A binder for the tRNA(adenine(34)) deaminase of Galdieria faced a chemically mixed problem. The site was formed mainly by helices, with a little adjoining loop, and it placed arginines and acidic residues close to exposed leucines. A partner had to cover the nonpolar surface while leaving the charged groups either paired or open to water.

The target had this sequence: MSNDRDFQRMRLALTQARRALQLGEVPIGCIIFSEKGEVLARSGNRCNELINSTRHAELEALQVSRLLLGETFHSEIQKAELFVTCEPCIMCAGALLTVGIRRVVFGCRNDRFGGCGSVLELNDGSCGLPEGGKPFDCIGGILEEESIALLRLFYEGPNPNAPRPKKKNRKNKQASLEPSFTTEIS

The starting binder was a nanobody of 120 residues: QVKLQQSGGGLVQPGGSLRLSCAASESISGPNLWGWYRQAPGNQRELVATILNNGRAAYADSVKGRFTISRDNAKNTVYLQMNNLEPGDTAVYYCNLWVLLSPDESLDYWGQGTQVTVSS

Folding the sequences together gives this model.
């Protein structure tokens, strides 16, 4: 039951990612839910639209939530859950610690910049906490193949046949840390 | 109102091939994304393959190299060619069409589902 809820909520975040894709943004989507399950924010990546490299989906969603909740933001966000299609980067993870989000669920890993386990593990407080910050529960891998597929659509040209040619083994302990690329059919 | 009609599927031996089709009842204008999903009993519906208007495609790792998604814009139809099928590919397969109507509004359409069974 709670696992089914996480999948349903990640599907809603993936809708935001698809909208970002069609609008020319990196296809990352985010939704924040209150303790009672109400949507506090929906957002996608808007870096290109706003010409601002710090306008990731998570930060947009936090801003929307703040405007909606006003003076109750601090108390309500600490009970809220955030769903994002890609692992929060270090900057976003830091912001999430600072506002005290209760729980973060993500799709695929962010091997290059991830702050929730890939590059740093900020979520559990092991790298130190900002003043007033709190660790948050963090779960990845929810619908991660769909998240990865959308990123591949954005970054790869259409050759809709066969997987990509073999990658060089630059990261021999890599496993699933780096996005896999699929060659489209030619 | 768009309706999606699926065809294809069935029972096949391991190593065999099937082709799934999904036709939309009318032309699709504007930004869209076709997809094939599958659901085995007790599992969540998962993405298999997806394709943009311009033919860019992406695949789940479990099917890459074996499955091929394609679309025929003149027939408003998406296809899934499934080769070298394995028992783990047994599932109900659903086509999906996602359409962006405006920056703030989108619609999902789903086909009725087609059973694919791979058994020795």
């Amino acid at each position: 039951m709670s696992n089914d809820r996480d999948f349903q909520r990640m599907r809603l975040a993936l809708t935001q990612a698809r909208r970002a894709l069609q609008l020319g943004e990196v296809p990352i989507g985010c939704i924040i839910f209150s303790e009672k399950g109400e949507v506090l924010a929906r957002s996608g990546n808007r870096c290109n639209e706003l010409i601002n490299s710090t306008r990731h989906a998570e930060l947009e969603a936090l801003q929307v939530s703040r405007l909606l909740l006003g003076e109750t933001f601090h108390s309500e966000i600490q009970k809220a859950e955030l769903f994002v299609t890609c692992e929060p980067c270090i900057m976003c993870a830091g912001a999430l610690l600072t506002v005290g989000i209760r729980r973060v669920v993500f799709g695929c890993r962010n091997d290059r910049f991830g702050g929730c386990g890939s590059v740093l593990e900020l979520n559990d407080g092991s790298c130190g906490l900002p003043e007033g910050g709190k660790p948050f529960d963090c779960i990845g891998g929810i619908l991660e193949e769909e998240s990865i597929a959308l990123l591949r659509l954005f970054y790869e040209g259409p050759n809709p046949n066969a997987p990509r040619p073999k990658k060089k083994n630059r990261k021999n302990k890599q496993a699933s840390l780096e996005p896999s690329f699929t060659t489209e059919i030619s | 109102q768009v309706k999606l009609q699926q065809s294809g599927g069935g029972l096949v031996q391991p190593g065999g091939s099937l082709r799934l089709s999904c036709a939309a009842s009318e032309s699709i204008s504007g930004p869209n994304l076709w997809g094939w999903y599958r659901q085995a009993p007790g599992n969540q519906r998962e993405l298999v393959a997806t394709i943009l208007n311009n033919g860019r495609a992406a695949y789940a790792d479990s099917v890459k190299g074996r499955f091929t998604i394609s679309r025929d814009n003149a027939k408003n139809t998406v296809y899934l060619q499934m080769n070298n099928l394995e028992p783990g590919d047994t599932a109900v397969y659903y086509c999906n069409l996602w359409v962006l109507l405006s920056p703030d509004e989108s619609l999902d359409y789903w086909g009725q589902g087609t059973q694919v069974t791979v058994s020795s």

All structures and binding outcomes described here came from computation, and none was measured. Residues are numbered sequentially along each chain, without an antibody numbering scheme.

In the starting model, the binder's CDR1 and CDR3 loops lay against the target helix bearing Arg18, Arg19 and Gln22, while CDR2 covered target Ala149 and Leu153. The framework also took part, with binder Gln44 hydrogen-bonded to target Asp4 and Arg11, Tyr37 hydrogen-bonded to Glu146, and Asp61 in a salt bridge with Arg152. Each round made a change to the binder on the template, meaning the best design so far, and was judged against it.

With Ser106Asp, the change in round 1, the modelled complex seemed more tightly bound. The serine, in CDR3, had only grazed target Thr15, whereas the aspartate formed a salt bridge with target Arg19. A carboxylate is a natural partner for arginine, matching both its charge and its hydrogen-bond donors. Binder Asp104 gave up its own salt bridge to Arg19, however, so this was an exchange of partners, and any advantage may have been particular to the loop's arrangement at that stage. The variant became the template.

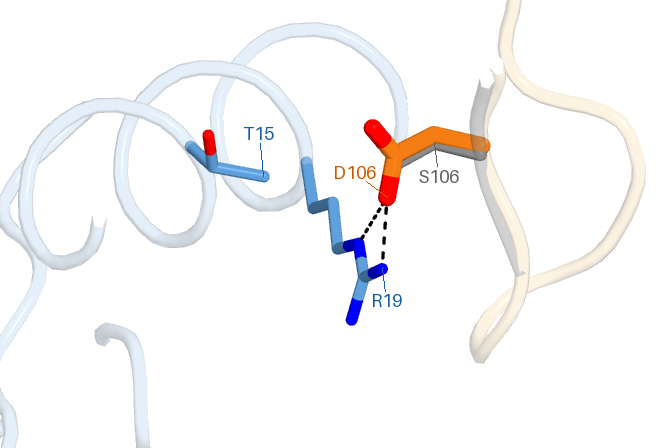
Ser106Asp beside target Thr15 and Arg19, with the old side chain in gray, the new one in orange and the target's residues in blue. In every panel, a dashed line is a polar contact in that particular model; only those that persist from model to model count as bonds in the text.

Round 2 brought Ala57Thr, which was predicted to hurt binding. The alanine, in CDR2, had been at the very edge of target Leu153, and the threonine made a hydrogen bond to target Asn159. The new bond was evidently not enough. An exposed hydrogen bond often gains little over the bonds to water that it replaces, and the branched side chain may have fitted the loop less well. Alanine was retained.

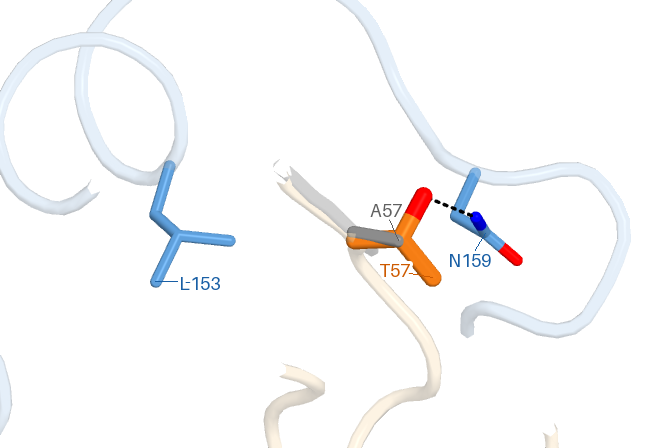
Ala57Thr with target Leu153 and Asn159.

In round 3, computed binding strength for the Gly30Arg variant was higher than for the template. Neither the glycine nor the arginine held a lasting contact with the target, so the contacts did not explain the gain. Replacing a flexible glycine might have steadied CDR1, whose next residues, Pro31 and Asn32, met target Gln22 in the starting model, but that was conjecture. Arg30 joined Asp106 in the template.

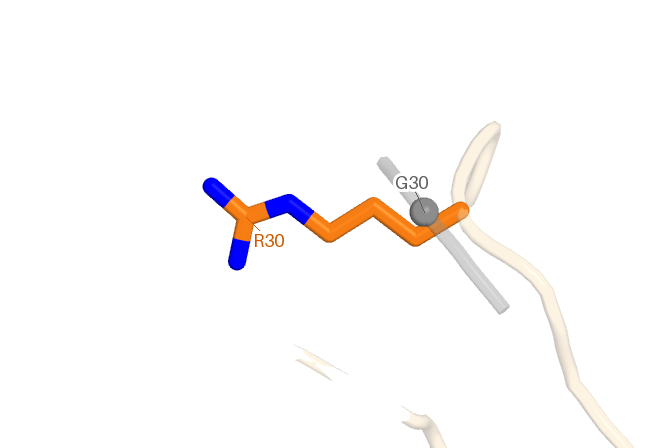
Gly30Arg, with no target residue near enough to be drawn.

For Leu33Phe in round 4, predicted affinity sank far below that of the template. The CDR1 leucine had rested against target Arg18, and the phenylalanine extended this contact to Leu21, Gln22 and Leu153. Elsewhere, binder Gln44 lost its hydrogen bond to target Arg11, the backbone of binder Arg45 gained one, and Asp104 recovered its salt bridge with Arg19. Rearrangements so far from the change suggested that the rigid ring had wedged between the target helices and shifted the binder. Touching more of the target had not meant fitting it better, and leucine stayed.

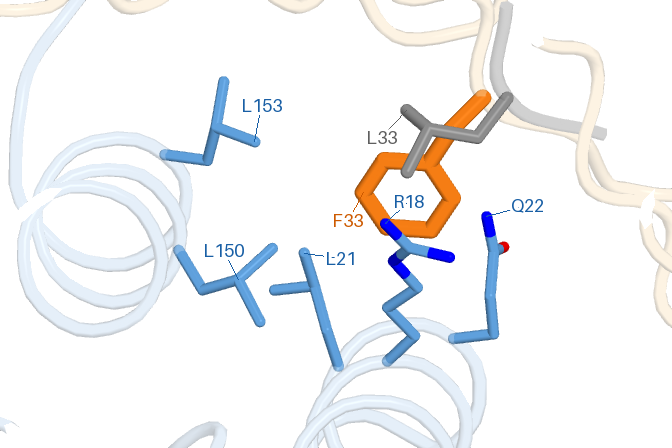
Leu33Phe among target Arg18, Leu21, Gln22, Leu150 and Leu153.

Predicted affinity went down with Arg56Asn in round 5. This CDR2 arginine had lain against target Leu153 and donated a hydrogen bond to its backbone. The shorter asparagine merely brushed Leu153 and the stretch from Glu156 to Asn159. Binder Ala57 and Tyr59 picked up contacts with target Asn159, but Asp61 lost a backbone hydrogen bond to target Glu145, and binder Glu46 came near that same negative charge. The arginine's reach and long aliphatic stem were probably what the position needed, and it was kept.

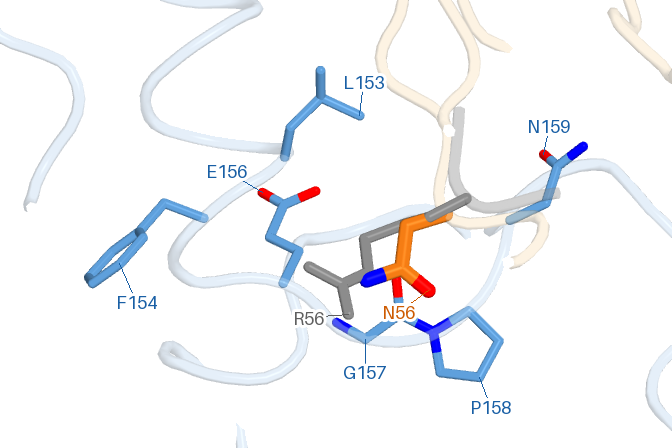
Arg56Asn beside target Leu153, Phe154 and the stretch from Glu156 to Asn159.

With Ser29Phe in round 6, the modelled complex seemed much more loosely bound. Position 29, in CDR1, made no persistent contact with the target as either residue. The variant even gained a backbone hydrogen bond from binder Arg45 to target Arg11 and a salt bridge from binder Asp108 to target Arg18, so the contacts gave no account of the loss. A large hydrophobic ring may have disturbed the shape of the loop. The template was unchanged.

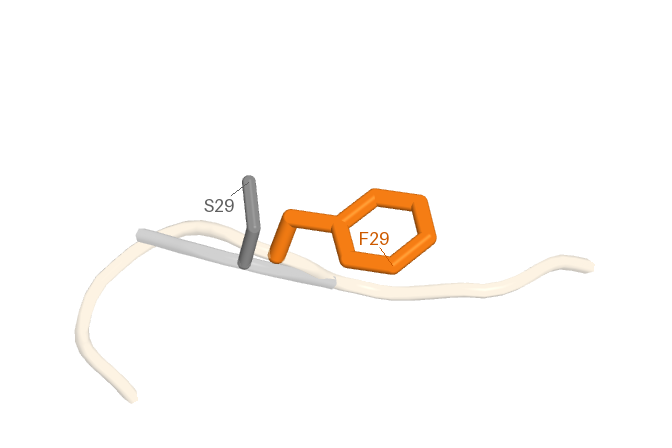
Ser29Phe, with no target residue close enough to appear.

Gly55Thr, in round 7, was predicted to hurt binding severely. Both residues stayed clear of the target. The same Arg45 and Asp108 interactions appeared, along with contact between binder Leu100 and target Arg19, and again these did not explain the result. Glycine can adopt backbone angles that are costly for a branched residue such as threonine, and the CDR2 turn may have relied on that freedom to position the neighboring Arg56. Glycine remained.

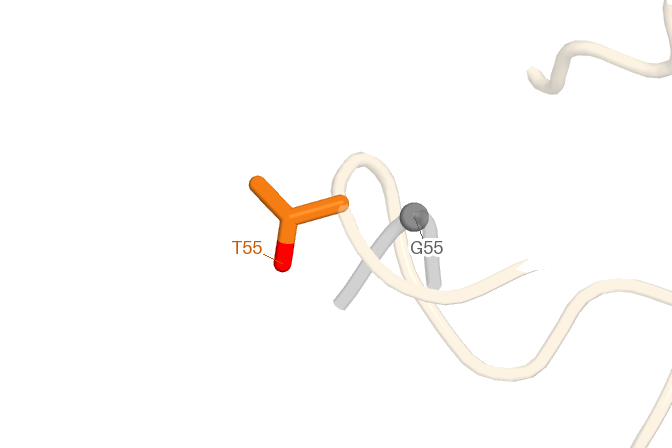
Gly55Thr, with the old binder laid onto the new pose and no target residue within drawing range.

In round 8, computed binding strength for the Trp98Phe variant was higher than for the template. The smaller ring kept the tryptophan's contacts with target Arg18, Arg19 and Gln22, whose side chains offer methylene stems and flat polar ends for an aromatic face to lie against. Around it, binder Leu33 reached target Leu21, Asn96 formed a hydrogen bond to Arg18, and Leu100 settled against Arg19. Trimming this CDR3 residue appeared to let its neighbors approach the helix more closely. Phe98 was carried forward with Arg30 and Asp106.

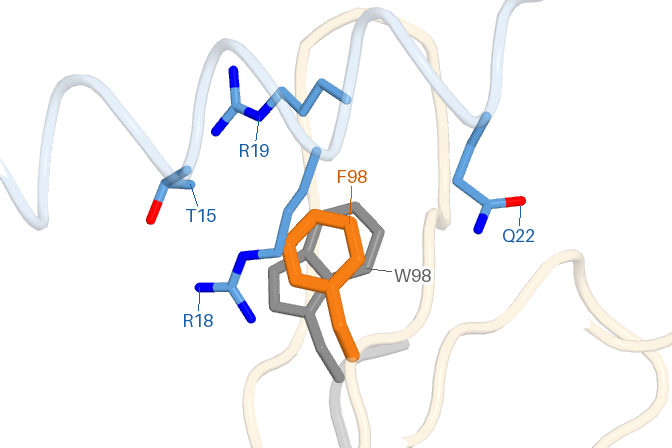
Trp98Phe against target Thr15, Arg18, Arg19 and Gln22.

The predicted affinity of the Arg56Asp variant, in round 9, fell below that of the new template. The arginine had by then been lying along target Leu153, Glu156 and Gly157. The aspartate met only Pro158, and a new contact between binder Phe98 and target Thr15 did not compensate. A negative charge near Glu156 may have been unwelcome, but since neutral asparagine had also fared worse, the loss of the long, positive side chain was the simpler explanation. Arg56 was kept again.

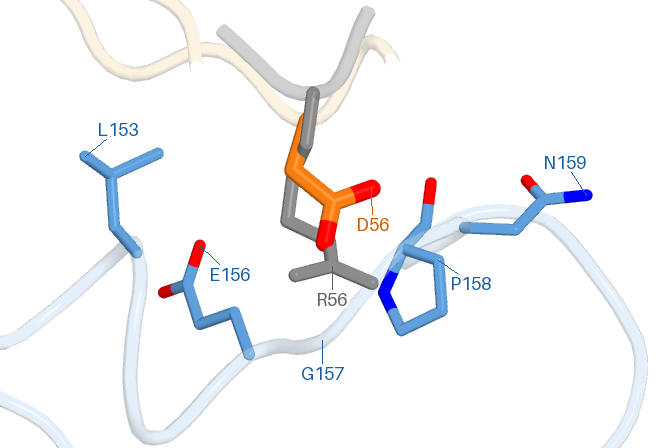
Arg56Asp near target Leu153 and the stretch from Glu156 to Asn159.

Predicted affinity stayed about the same with Asn32Gln in round 10. Both CDR1 residues hydrogen-bonded to target Gln22 through their backbone, which was presumably indifferent to an extra methylene in the side chain. Binder Arg56 gained a hydrogen bond to the backbone of target Glu156 without evident benefit. The template kept asparagine.

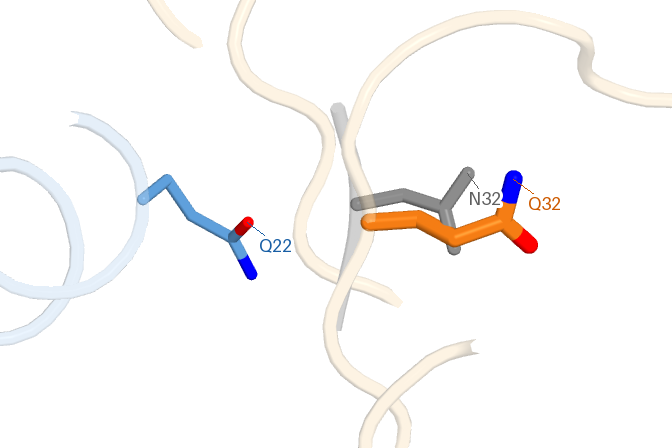
Asn32Gln beside target Gln22.

With Phe98His in round 11, the modelled complex seemed more loosely bound. Where phenylalanine had spanned target Arg18, Arg19 and Gln22, histidine retained only Arg18. Binder Pro31 came away from Gln22 and Leu100 from Arg19, although Asp106 drew closer against Arg19. The smaller, more polar imidazole probably covered the helix too poorly to hold the surrounding contacts together. Phenylalanine stayed.

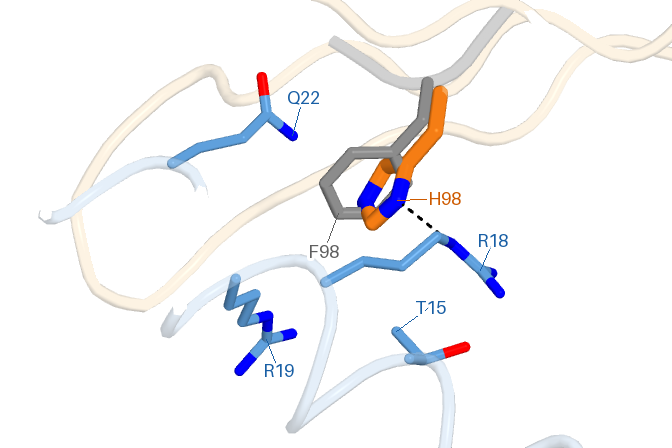
Phe98His with target Thr15, Arg18, Arg19 and Gln22.

Asp108Glu, in round 12, was predicted to be roughly neutral for binding. The CDR3 aspartate formed a salt bridge with target Arg18 in this template, and the glutamate did likewise. The flexible arginine could apparently meet a carboxylate on either length of side chain. With nothing gained, aspartate was retained.

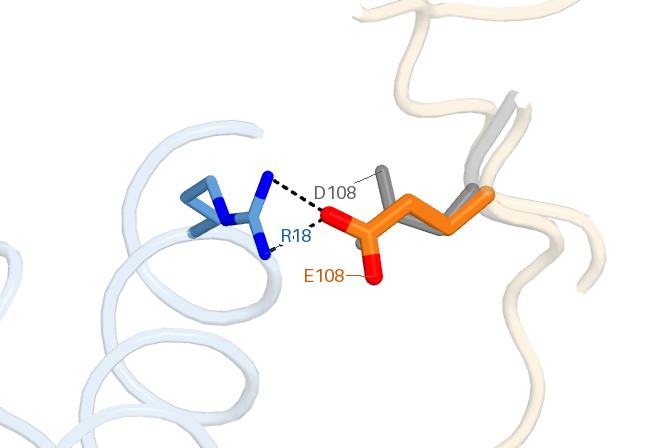
Asp108Glu facing target Arg18.

In round 13, computed binding strength for the Asn96Pro variant was lower than for the template. The asparagine, at the base of CDR3, had hydrogen-bonded to target Arg18, and the proline had no stable contact. The losses spread to CDR1, where binder Pro31 and Asn32 parted from target Gln22 and Leu33 from Leu21. Proline lacks both the side-chain amide and a backbone NH, so it probably distorted the local structure as well as removing a bond. The change was dropped.

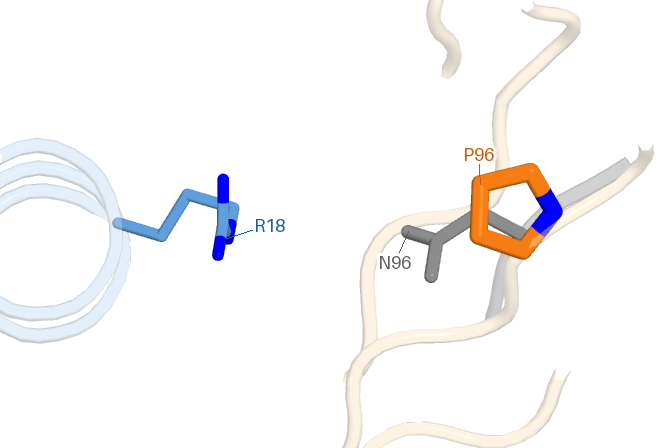
Asn96Pro near target Arg18.

For Leu52Pro in round 14, predicted affinity sank far below that of the template. The CDR2 leucine had touched both target Leu21 and Leu153, linking the nonpolar surfaces of separate helices. The proline variant could not be placed reliably on the target, so its contacts could not be read. Loss of that hydrophobic link, disruption of the strand leading into the loop, or both could have been responsible. Leucine was kept.

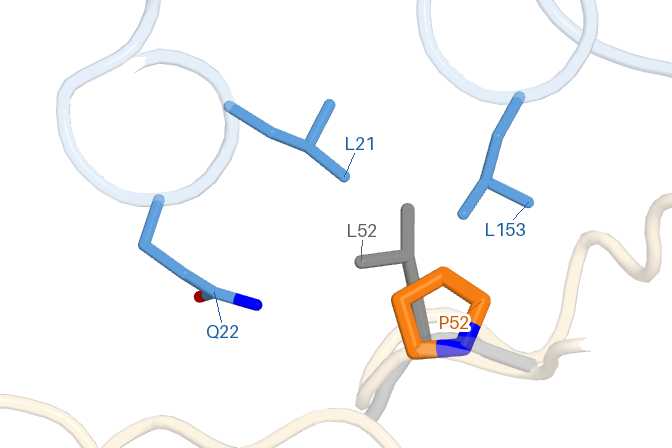
Leu52Pro, with the variant laid onto the earlier design's pose beside target Leu21, Gln22 and Leu153.

Predicted affinity stayed about the same with Asp106Ser in round 15, which reversed the first change. The salt bridge with target Arg19 was lost, but the serine now lay against that arginine and hydrogen-bonded to it, as the original serine had not. In a template containing Arg30 and Phe98, a neutral polar partner apparently served as well as a charged one. The earlier benefit of aspartate thus seemed to depend on context. Asp106 remained, since the reversal offered no gain.

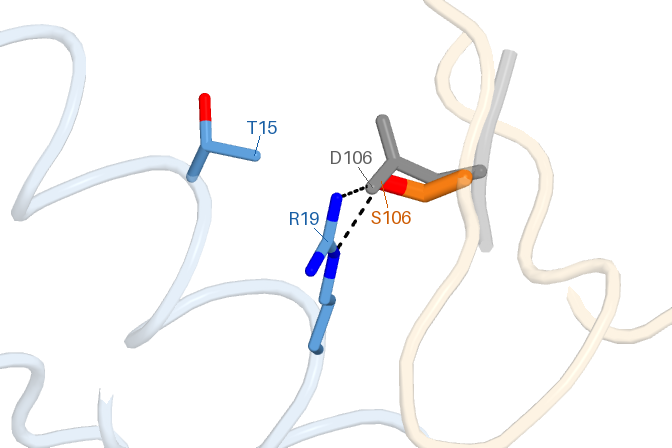
Asp106Ser beside target Thr15 and Arg19.

With Phe98Asp in round 16, the modelled complex seemed far more loosely bound. The aspartate formed a salt bridge with target Arg18 but gave up the ring's broad contact with Arg18, Arg19 and Gln22. Binder Asn96 lost its hydrogen bond to Arg18, Pro31 left Gln22, and Pro103 left target Leu23. Taken with the tryptophan and histidine results, this suggested that the position needed a nonpolar ring of moderate size, for which charge pairing was no substitute. The template kept Phe98.

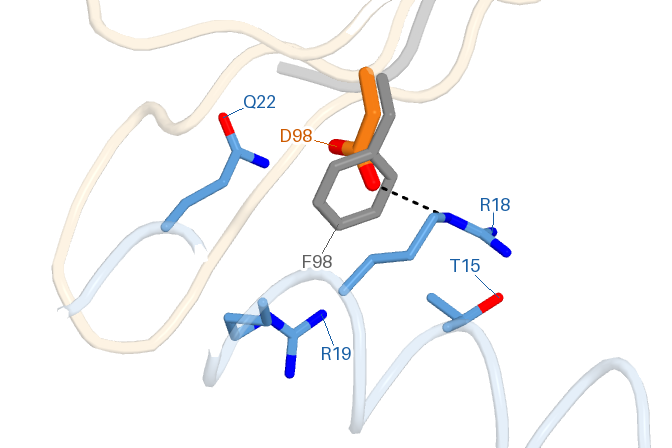
Phe98Asp among target Thr15, Arg18, Arg19 and Gln22.

Glu105Arg, in round 17, was predicted to leave binding essentially unaltered. Both residues made only glancing contact with target Arg19. That a full reversal of charge mattered so little suggested that this CDR3 side chain faced mostly into solvent, despite lying near an arginine. Glutamate stayed.

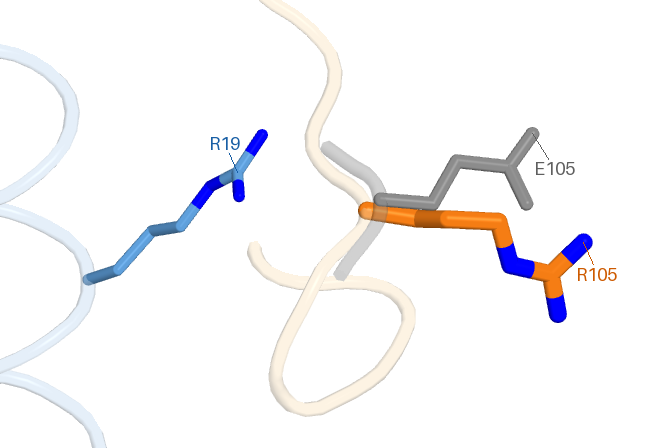
Glu105Arg near target Arg19.

In round 18, computed binding strength for the Tyr59Leu variant was about level with the template. This CDR2 residue only skimmed target Arg152, whether tyrosine or leucine, so neither the ring nor its hydroxyl appeared to contribute much. Tyrosine was retained.

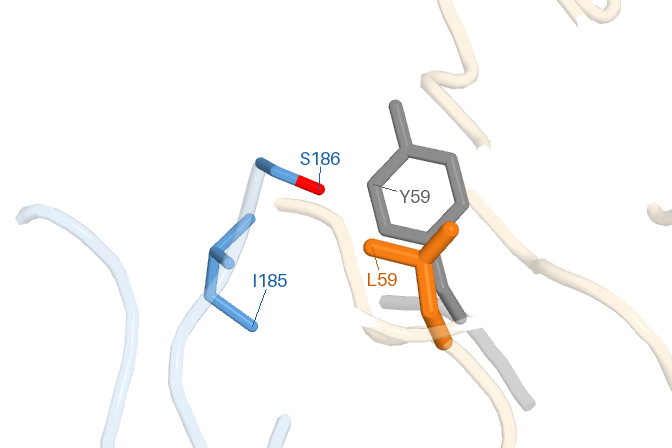
Tyr59Leu with target Ile185 and Ser186.

The best design overall was the template established in round 8, carrying Gly30Arg, Trp98Phe and Ser106Asp. It was predicted to bind far better than the starting nanobody, and its interface was modelled with confidence.

Its sequence was: QVKLQQSGGGLVQPGGSLRLSCAASESISRPNLWGWYRQAPGNQRELVATILNNGRAAYADSVKGRFTISRDNAKNTVYLQMNNLEPGDTAVYYCNLFVLLSPDEDLDYWGQGTQVTVSS

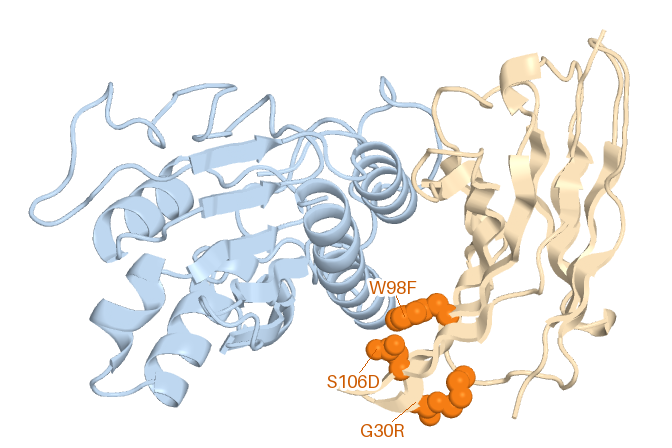
The whole final complex, with the target in pale blue, the binder in pale orange and the side chains that differ from the start as orange spheres.

The predictions favored a binder that covered target Arg18, Arg19 and Gln22 with a nonpolar ring at position 98, where phenylalanine did best, and surrounded it with polar partners. Binder Asn96 and either acidic residue at 108 served Arg18, while aspartate or serine at 106 served Arg19. Toward target Leu21 and Leu153, the models favored leucines at binder positions 33 and 52, with the long arginine at 56 reaching into the adjoining target loop. Arginine at 30, glycine at 55 and serine at 29 were preferred for reasons the contacts did not reveal. The framework contacts of Tyr37, Gln44 and Asp61 were present in the final model but were never tested directly, and positions 32, 59 and 105 tolerated the substitutions tried.

The predictions disfavored aromatic bulk at 29 or 33, proline at 52 or 96, threonine at 55 or 57, short polar residues at 56, and histidine or aspartate at 98. On this surface, they rewarded a close, well-sized fit more reliably than an added hydrogen bond or salt bridge.